Tuning an antibody against a bacterial DUF3791 domain-containing protein

The target, a bacterial DUF3791 domain-containing protein: MKYARIVRLFADKLQIKYEDALAFFYDSDTYKLISNGVADMHCLSDEYLADELLMEWKGIHSIK

The starting antibody Fv: VH: QVQLVQSGAEVKKPGASVKVSCKAFGYTFAVHWMHWVRQAPGQGLEWVGWINQLGSITRYAQKFQGRVTMTRDTSISTAYMELSRLRSDDTAVYYCARQAKGQVFTMDSWGQGTMVTVSS VL: DIQMTQSPSSVSASVGDRVTIACQASQYISSYLNWYQQRPGKAPQLLIYKASSLHSGVPSRFSGSGSGTDFTLTINSLQPEDFATYYCQQGLDNPLTFGGGTKLEIK

Backbone model:
């Protein structure tokens, strides 16, 4: 599985620590869907899945 | 074929609440976010908010914060928007719109709209 | 909040004309700009995403360009079915915001 690549891309987009990005990923709806094989989301590109995480993150965190 | 079918028109008094439903067909409901957008008569489009895939996160435009609640029920492929403490300037067509797969904050399929009229 | 300003607010043109609609963001949005078409009495439809990518099924006479803060939608060889209102929308950050719309009337 490509979880480490997805989390690295996500962390780089936000310029946050890998450990914080990893914690966010495992709590995300994106992870729940990938890990349960929903609609073959595990087959989608790393960039797609990192962007899903970015959108989730922007829903919780203030950008400034 | 992707289709979003919304509940019927509503006429409400000021101070009431309305709950609009949006039933999805033709795609895997759980992997797409849902947006809600409204349009007052003769006016432009105004984003109300979104709910993510399983509903763990919602985000609302500031003017609706505290008055709107978005939910979804994956078992019946249906999203909901409830708006409370209605006033006359809430009169609008309310659309649900599906988040595009692979495109950040892009709405690629829209429901037919639900007219909500608030009058005394 | 990112404000989106469209110009003109309305335009009249003839079948076969080339029409350009402008959209300006109040701050940098990279290429996170979408265009929607709304025909009278209908829901909006996605036309262009990511500034310049045509949504599936959209005729090639539509094109989009721009990056940063200044964007354009171009319709080449205007057709009668293009009578509609066009909205830009930024997809960079919450709250998502639309331009005020450009109403295209065909003479």
């Amino acid at each position: 599985m490509k979880y480490a690549r997805i989390v690295r891309l996500f962390a780089d987009k936000l310029q946050i620590k890998y450990e914080d990005a990893l914690a966010f990923f495992y709590d995300s709806d994106t992870y729940k869907l990938i890990s349960n094989g929903v609609a073959d989301m595990h087959c989608l590109s790393d960039e797609y899945l990192a962007d899903e995480l970015l959108m989730e993150w922007k829903g919780i965190h203030s950008i400034k | 074929q992707v289709q979003l079918v919304q509940s019927g028109a509503e006429v409400k008094k000021p101070g009431a609440s309305v709950k609009v439903s949006c039933k999805a067909f033709g795609y895997t409901f759980a992997v797409h976010w849902m947006h809600w957008v409204r349009q007052a008569p003769g006016q432009g489009l105004e984003w109300v908010g979104w709910i993510n895939q399983l509903g763990s996160i919602t985000r609302y435009a500031q003017k609706f914060q505290g008055r709107v609640t978005m939910t979804r029920d994956t078992s019946i492929s249906t999203a909901y928007m409830e708006l409370s403490r209605l006033r006359s300037d809430d009169t609008a067509v309310y659309y649900c719109a599906r988040q595009a797969k692979g495109q950040v904050f892009t709405m690629d399929s829209w429901g037919q709209g639900t007219m909500v009229t608030v009058s005394s | 909040d990112i404000q989106m300003t469209q110009s003109p607010s309305s335009v009249s043109a003839s079948v076969g004309d080339r029409v350009t609609i402008a959209c300006q963001a109040s701050q940098y949005i990279s290429s996170y700009l979408n265009w929607y078409q709304q025909r009278p009495g209908k829901a909006p439809q996605l036309l262009i995403y990511k500034a310049s990518s045509l949504h599936s099924g959209v005729p090639s006479r539509f094109s989009g360009s721009g990056s940063g803060t200044d964007f354009t939608l171009t319709i080449n060889s205007l057709q009668p079915e293009d009578f509609a209102t066009y909205y830009c929308q930024q997809g960079l950050d919450n709250p998502l915001t639309f331009g005020g719309g450009t109403k295209l009337e065909i003479k």

The site is mostly helical. One part includes Asp29, Thr30, Lys32 and Leu33, another runs from Tyr48 to Ile60, and loop residues such as Ala39 lie between them in sequence. Antibody residues are marked heavy or light, unmarked residues belong to the target, and numbering is sequential along each chain. All structures and outcomes here come from computation, not from measurement. Each trial makes a replacement in the working design, the best one so far.

Problem 1. Heavy Val104, in CDR-H3, rests against Asp51 and Met55. How would you characterise the impact of heavy Val104 to Ile on the bound state?

Solution. The bound state is predicted to be greatly stabilised, and the replacement enters the working design. Isoleucine touches the same residues, so its extra carbon probably fills the space beside Met55 more snugly.

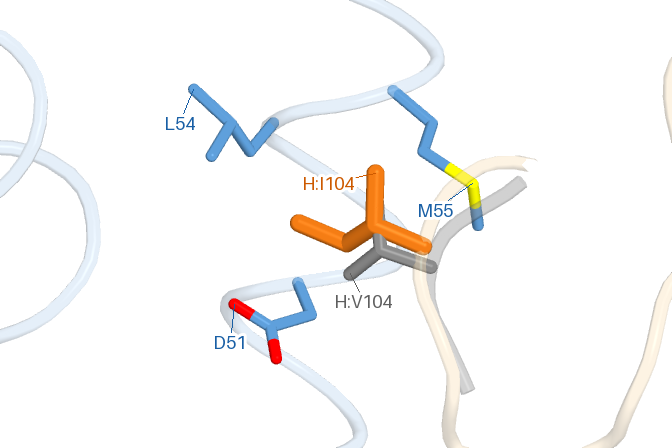
Heavy Val104 to Ile, with the old side chain gray, the new one orange, and target Asp51, Leu54 and Met55 blue. In every panel, a dashed line is a polar contact in that particular model; the text counts only contacts that most of the models share.

Problem 2. Heavy Ser56, in CDR-H2, hydrogen bonds to Asp29 through both backbone and side chain. Is it true, as my colleague thinks, that heavy Ser56 to Asp weakens binding?

Solution. No, predicted binding is comparable, and the working design stays. The aspartate puts a like charge near Asp29, and hydrogen bonds disappear here and at heavy Asn52 and heavy Gln53. The contacts do not explain why this is tolerated.

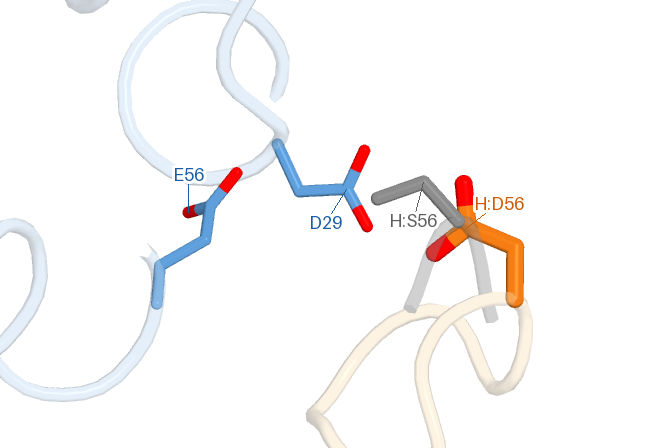
Heavy Ser56 to Asp, with target Asp29 and Glu56.

Problem 3. Heavy Ile57, in CDR-H2, lies against Glu56, Gly59 and Ile60. Does the heavy Ile57 to Pro variant bind less well than the working design?

Solution. Yes, far less well in the prediction. Proline makes no lasting target contact, and nearby hydrogen bonds to Glu52 and Glu56 vanish. Its ring restricts the backbone and may distort the loop, adding to the loss of hydrophobic packing.

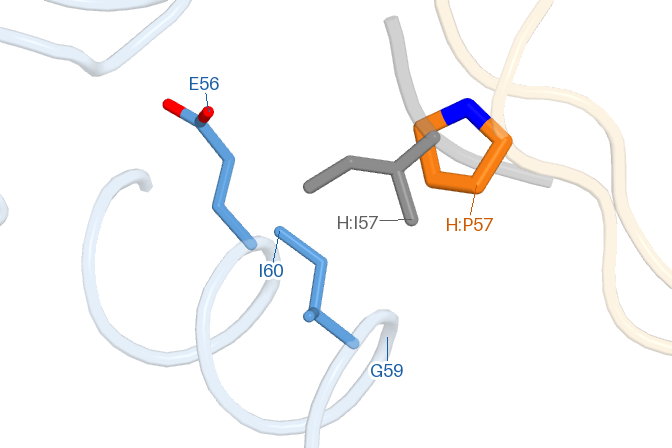
Heavy Ile57 to Pro, with target Glu56, Gly59 and Ile60.

Problem 4. Heavy Ser56 still holds Asp29 by hydrogen bonds. Would heavy Ser56 to Gly hurt how the antibody sticks to the target?

Solution. Yes, it is predicted to hurt badly. Glycine loses touch with the target, and heavy Asn52 lets go of Glu56. Since aspartate also gives up these bonds without a penalty, glycine's flexibility is a likelier cause than the missing bonds alone.

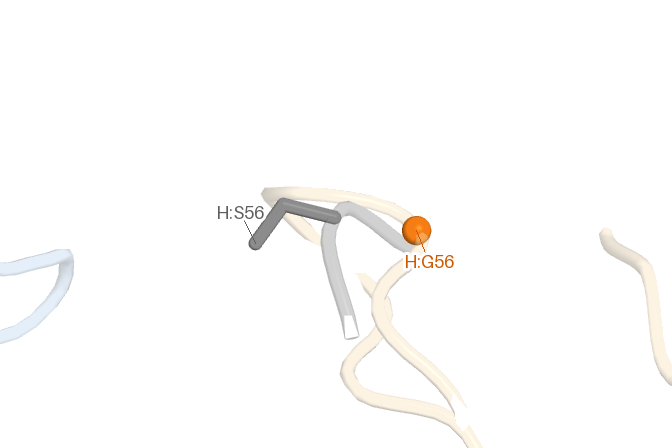
Heavy Ser56 to Gly, with the old binder laid onto the new pose and no target residue near enough to draw.

Problem 5. Light Asn94, in CDR-L3, hydrogen bonds to the backbone of Lys58. Can you help me understand the effect of light Asn94 to Gln on recognition?

Solution. Predicted recognition suffers greatly. Glutamine only grazes Lys58, and the backbone of light Leu92 also loses its bond to that residue. The amide is the same, but the longer side chain probably carries it out of bonding position.

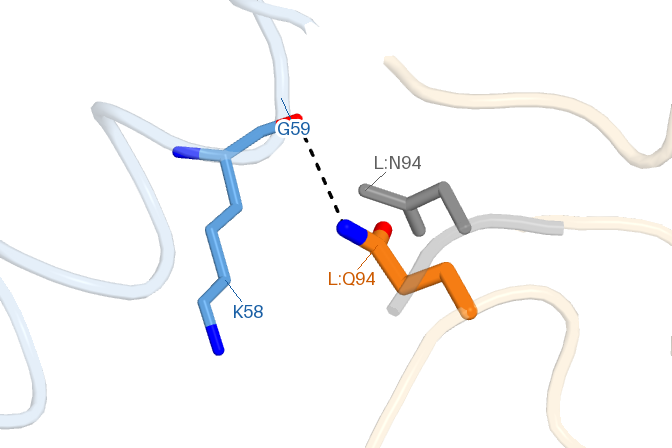
Light Asn94 to Gln, with target Lys58 and Gly59.

Problem 6. Heavy Trp33, in CDR-H1, hydrogen bonds to Glu52 and leans on Met55 and Glu56. What happens to binding with heavy Trp33 to Arg?

Solution. Binding is expected to deteriorate sharply. Arginine forms a salt bridge with Glu52 and bonds to its backbone, but the packing against Met55 and Glu56 goes and the pose shifts. A matching charge apparently cannot stand in for a broad ring.

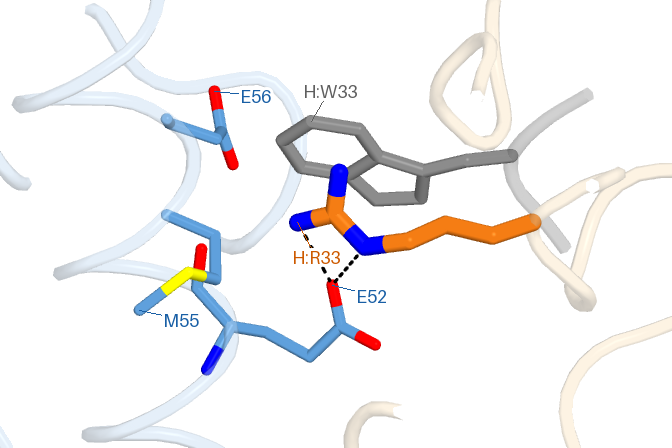
Heavy Trp33 to Arg, with target Glu52, Met55 and Glu56.

Problem 7. Heavy Thr28, in CDR-H1, touches the loop residue Ala39. What is the impact of heavy Thr28 to Val on the bound state?

Solution. The modelled bound state is about as stable as before, so threonine stays. Valine has a similar shape and keeps the Ala39 contact, suggesting that the hydroxyl matters little.

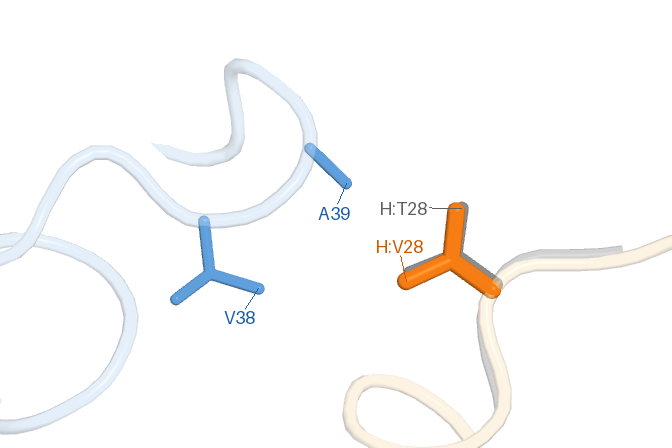
Heavy Thr28 to Val, with target Val38 and Ala39.

Problem 8. Heavy Ile104 sits against Asp51 and Met55. My colleague thinks heavy Ile104 to Met gives poorer binding; would you agree?

Solution. No, computed binding is comparable, and isoleucine stays. Methionine additionally reaches Leu54 and Lys58, and light Asp93 gains a salt bridge with Lys58. The cost of ordering a more flexible side chain may offset the wider contact.

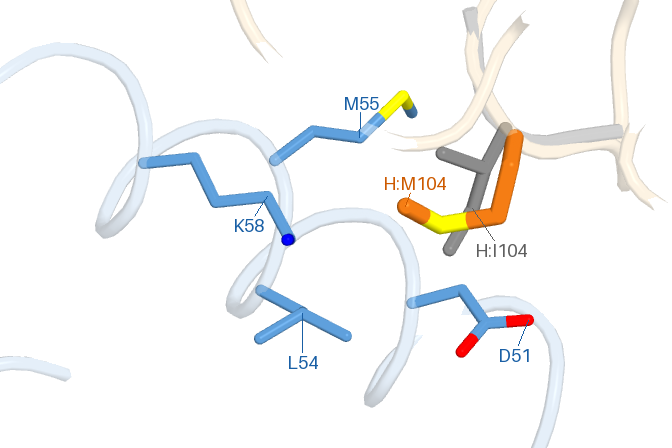
Heavy Ile104 to Met, with target Asp51, Leu54, Met55 and Lys58.

Problem 9. Heavy Phe105, in CDR-H3, presses against Met55 and Lys58. Does the heavy Phe105 to Trp variant bind less well?

Solution. Yes, it is predicted to bind less well. Tryptophan keeps Met55 but loses Lys58, while in CDR-H2 the backbone bonds from heavy Gly55 and heavy Ser56 to Asp29 disappear. The larger ring may nudge the antibody enough to disturb that other part of the site.

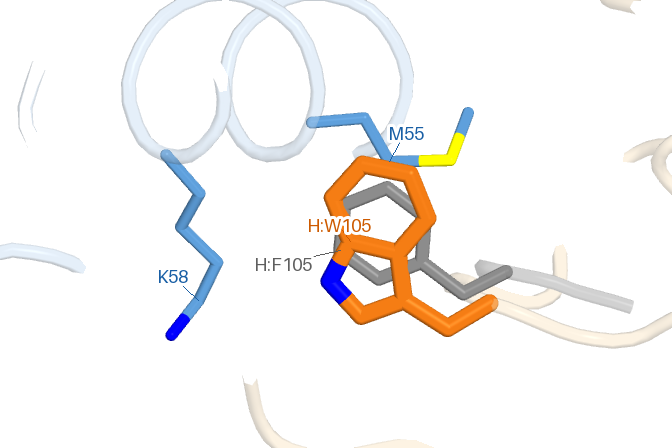
Heavy Phe105 to Trp, with target Met55 and Lys58.

Problem 10. Heavy Trp33 still offers its ring NH to Glu52 and its ring surface to Met55 and Glu56. Would heavy Trp33 to Phe hurt binding?

Solution. No, it is predicted to help, and it joins heavy Ile104 in the working design. Phenylalanine gives up the hydrogen bond but keeps the packing. Heavy Trp50 now reaches Met55 and heavy Arg59 settles against Gly59, though heavy Ile104 leaves Asp51. The smaller ring probably lets its neighbours close around the helix.

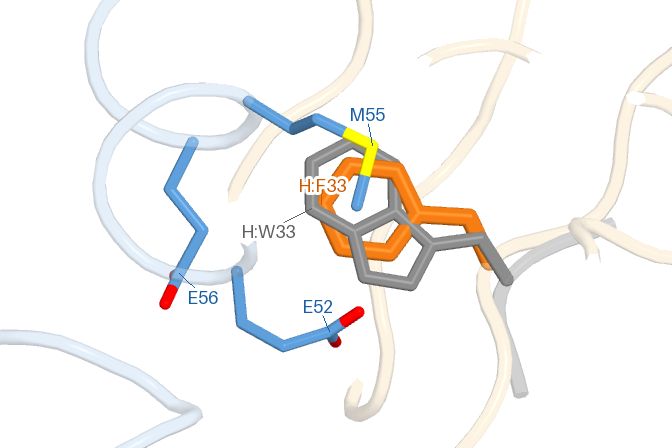
Heavy Trp33 to Phe, with target Glu52, Met55 and Glu56.

Problem 11. Light Asp93, in CDR-L3, only brushes Lys58 and Ile63. How does light Asp93 to Trp affect recognition of the target?

Solution. Recognition suffers greatly in the prediction. Tryptophan makes only a glancing contact with Lys64, and heavy Ile104 loses contact with Leu54. These small changes hardly explain the size of the drop, though a negative charge may suit the nearby lysines better than a bulky ring.

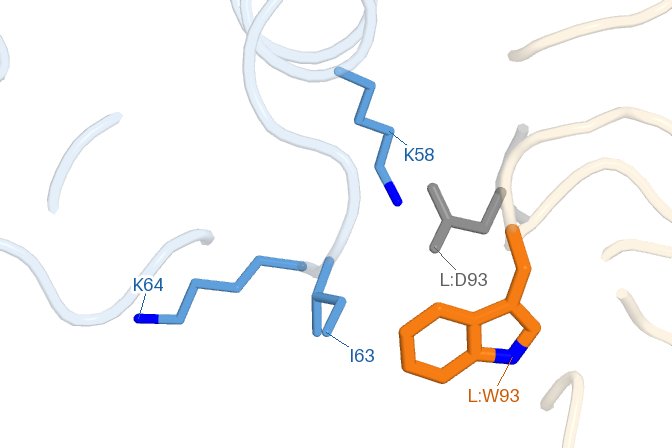
Light Asp93 to Trp, with target Lys58, Ile63 and Lys64.

Problem 12. Heavy Gln99, in CDR-H3, lies against Met55. What happens to binding when the antibody carries heavy Gln99 to Ile?

Solution. Predicted binding deteriorates. Isoleucine still touches Met55, but heavy Trp50 no longer does, and heavy Ile104 trades Leu54 for Asp51. Branching near the backbone may disturb the fit of these neighbours.

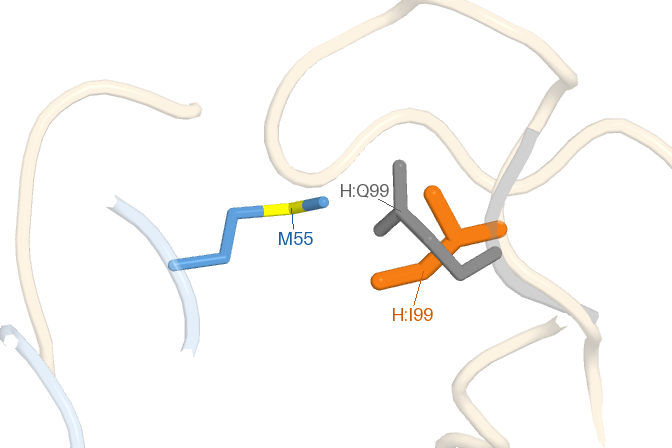
Heavy Gln99 to Ile, with target Met55.

Problem 13. Heavy Leu54, in CDR-H2, nestles against Asp29, Lys32 and Leu33, and its backbone bonds to Asp29. How would you describe the impact of heavy Leu54 to Ile on the bound state?

Solution. The modelled bound state is destabilised. Isoleucine still touches Asp29 and Leu33 but loses Lys32 and the backbone bond. The side chains are equal in size, so the position of the branch probably matters.

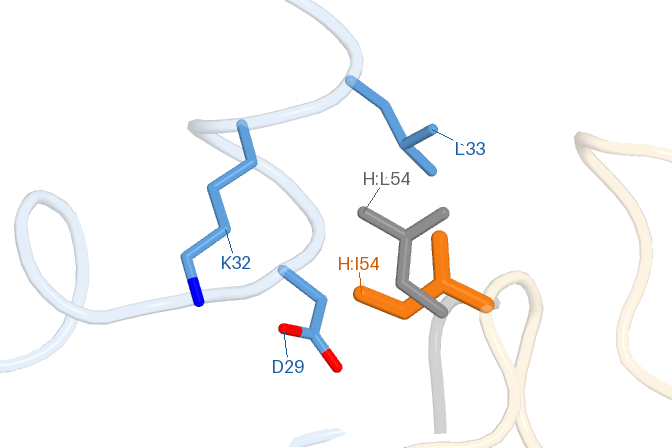
Heavy Leu54 to Ile, with target Asp29, Lys32 and Leu33.

Problem 14. Heavy Gln99 remains beside Met55. Is my colleague correct that heavy Gln99 to Phe gives poorer binding?

Solution. Yes, the prediction agrees with your colleague. The ring touches Met55, and heavy Ile104 again exchanges Leu54 for Asp51. Both hydrophobic replacements fare worse, suggesting that glutamine's slender shape or polar tip suits this spot.

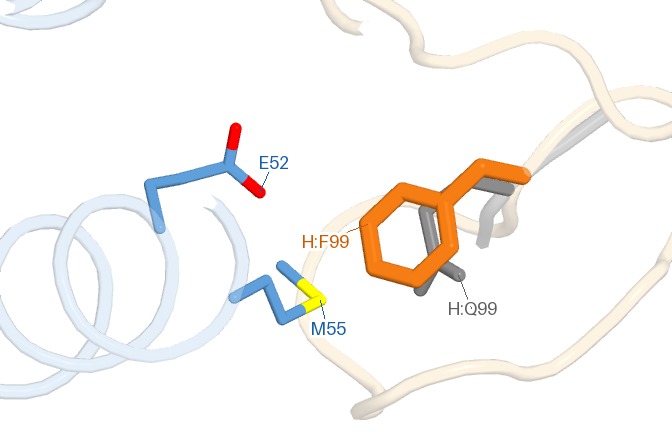
Heavy Gln99 to Phe, with target Glu52 and Met55.

Problem 15. Heavy Leu54 still spans Asp29, Lys32 and Leu33. Does the heavy Leu54 to Thr variant bind less well than the working design?

Solution. Yes, computed binding is weaker. Threonine adds a hydrogen bond to Asp29 but loses Lys32 and Leu33, and heavy Gly55 and heavy Ser56 lose their backbone bonds to Asp29. Like isoleucine, it branches early and probably lacks leucine's reach.

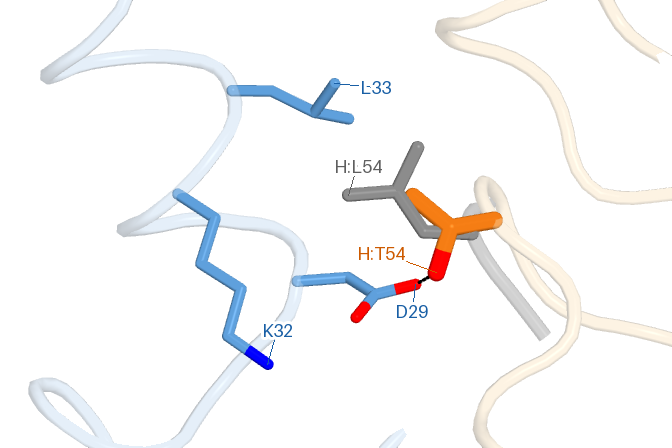
Heavy Leu54 to Thr, with target Asp29, Lys32 and Leu33.

Problem 16. Heavy Gly102, in CDR-H3, just skims Tyr48. Would heavy Gly102 to Leu hurt how the antibody sticks?

Solution. No, the prediction shows no real effect, and glycine stays. Leucine finds no stable partner on the target, so it probably points away from the interface.

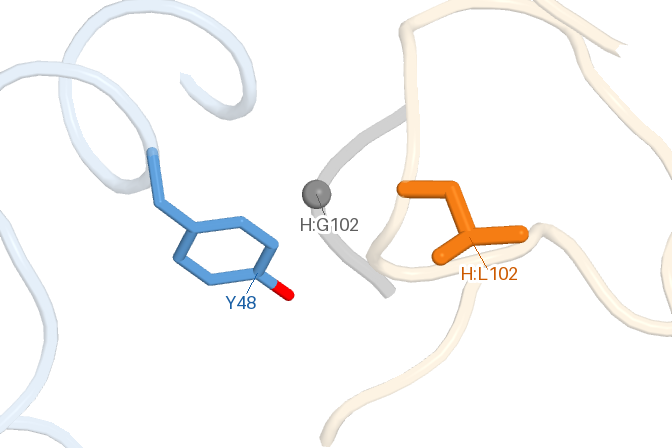
Heavy Gly102 to Leu, with target Tyr48.

The best design overall carries heavy Val104 to Ile and heavy Trp33 to Phe. It is predicted to bind far better than the start, and its interface is modelled with confidence.

The final sequence: VH: QVQLVQSGAEVKKPGASVKVSCKAFGYTFAVHFMHWVRQAPGQGLEWVGWINQLGSITRYAQKFQGRVTMTRDTSISTAYMELSRLRSDDTAVYYCARQAKGQIFTMDSWGQGTMVTVSS VL: DIQMTQSPSSVSASVGDRVTIACQASQYISSYLNWYQQRPGKAPQLLIYKASSLHSGVPSRFSGSGSGTDFTLTINSLQPEDFATYYCQQGLDNPLTFGGGTKLEIK

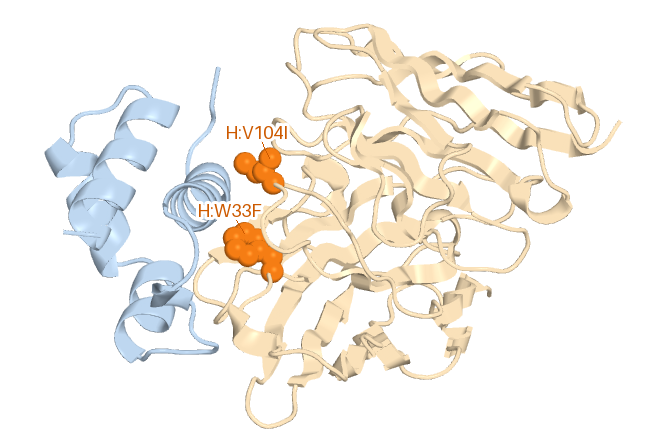
The whole final complex, with the target pale blue, the antibody pale orange, and side chains that differ from the start as orange spheres.

The predictions favor a closely fitted, largely hydrophobic cluster around target Met55. That means isoleucine or methionine over valine at heavy 104, phenylalanine over tryptophan at heavy 33 and heavy 105, and glutamine over isoleucine or phenylalanine at heavy 99. They also favor a CDR-H2 loop that holds its shape against Asp29, with heavy Leu54 reaching Lys32 and Leu33, and heavy Ile57 covering Glu56, Gly59 and Ile60. Near Lys58, they prefer the short amide of light Asn94 and aspartate over tryptophan at light 93. Heavy 28 and heavy 102 tolerate the replacements tried.

The predictions disfavor glycine at heavy 56, proline at heavy 57, early branching at heavy 54 and arginine at heavy 33. At the last two positions, a new hydrogen bond or salt bridge does not appear to repay the packing it costs.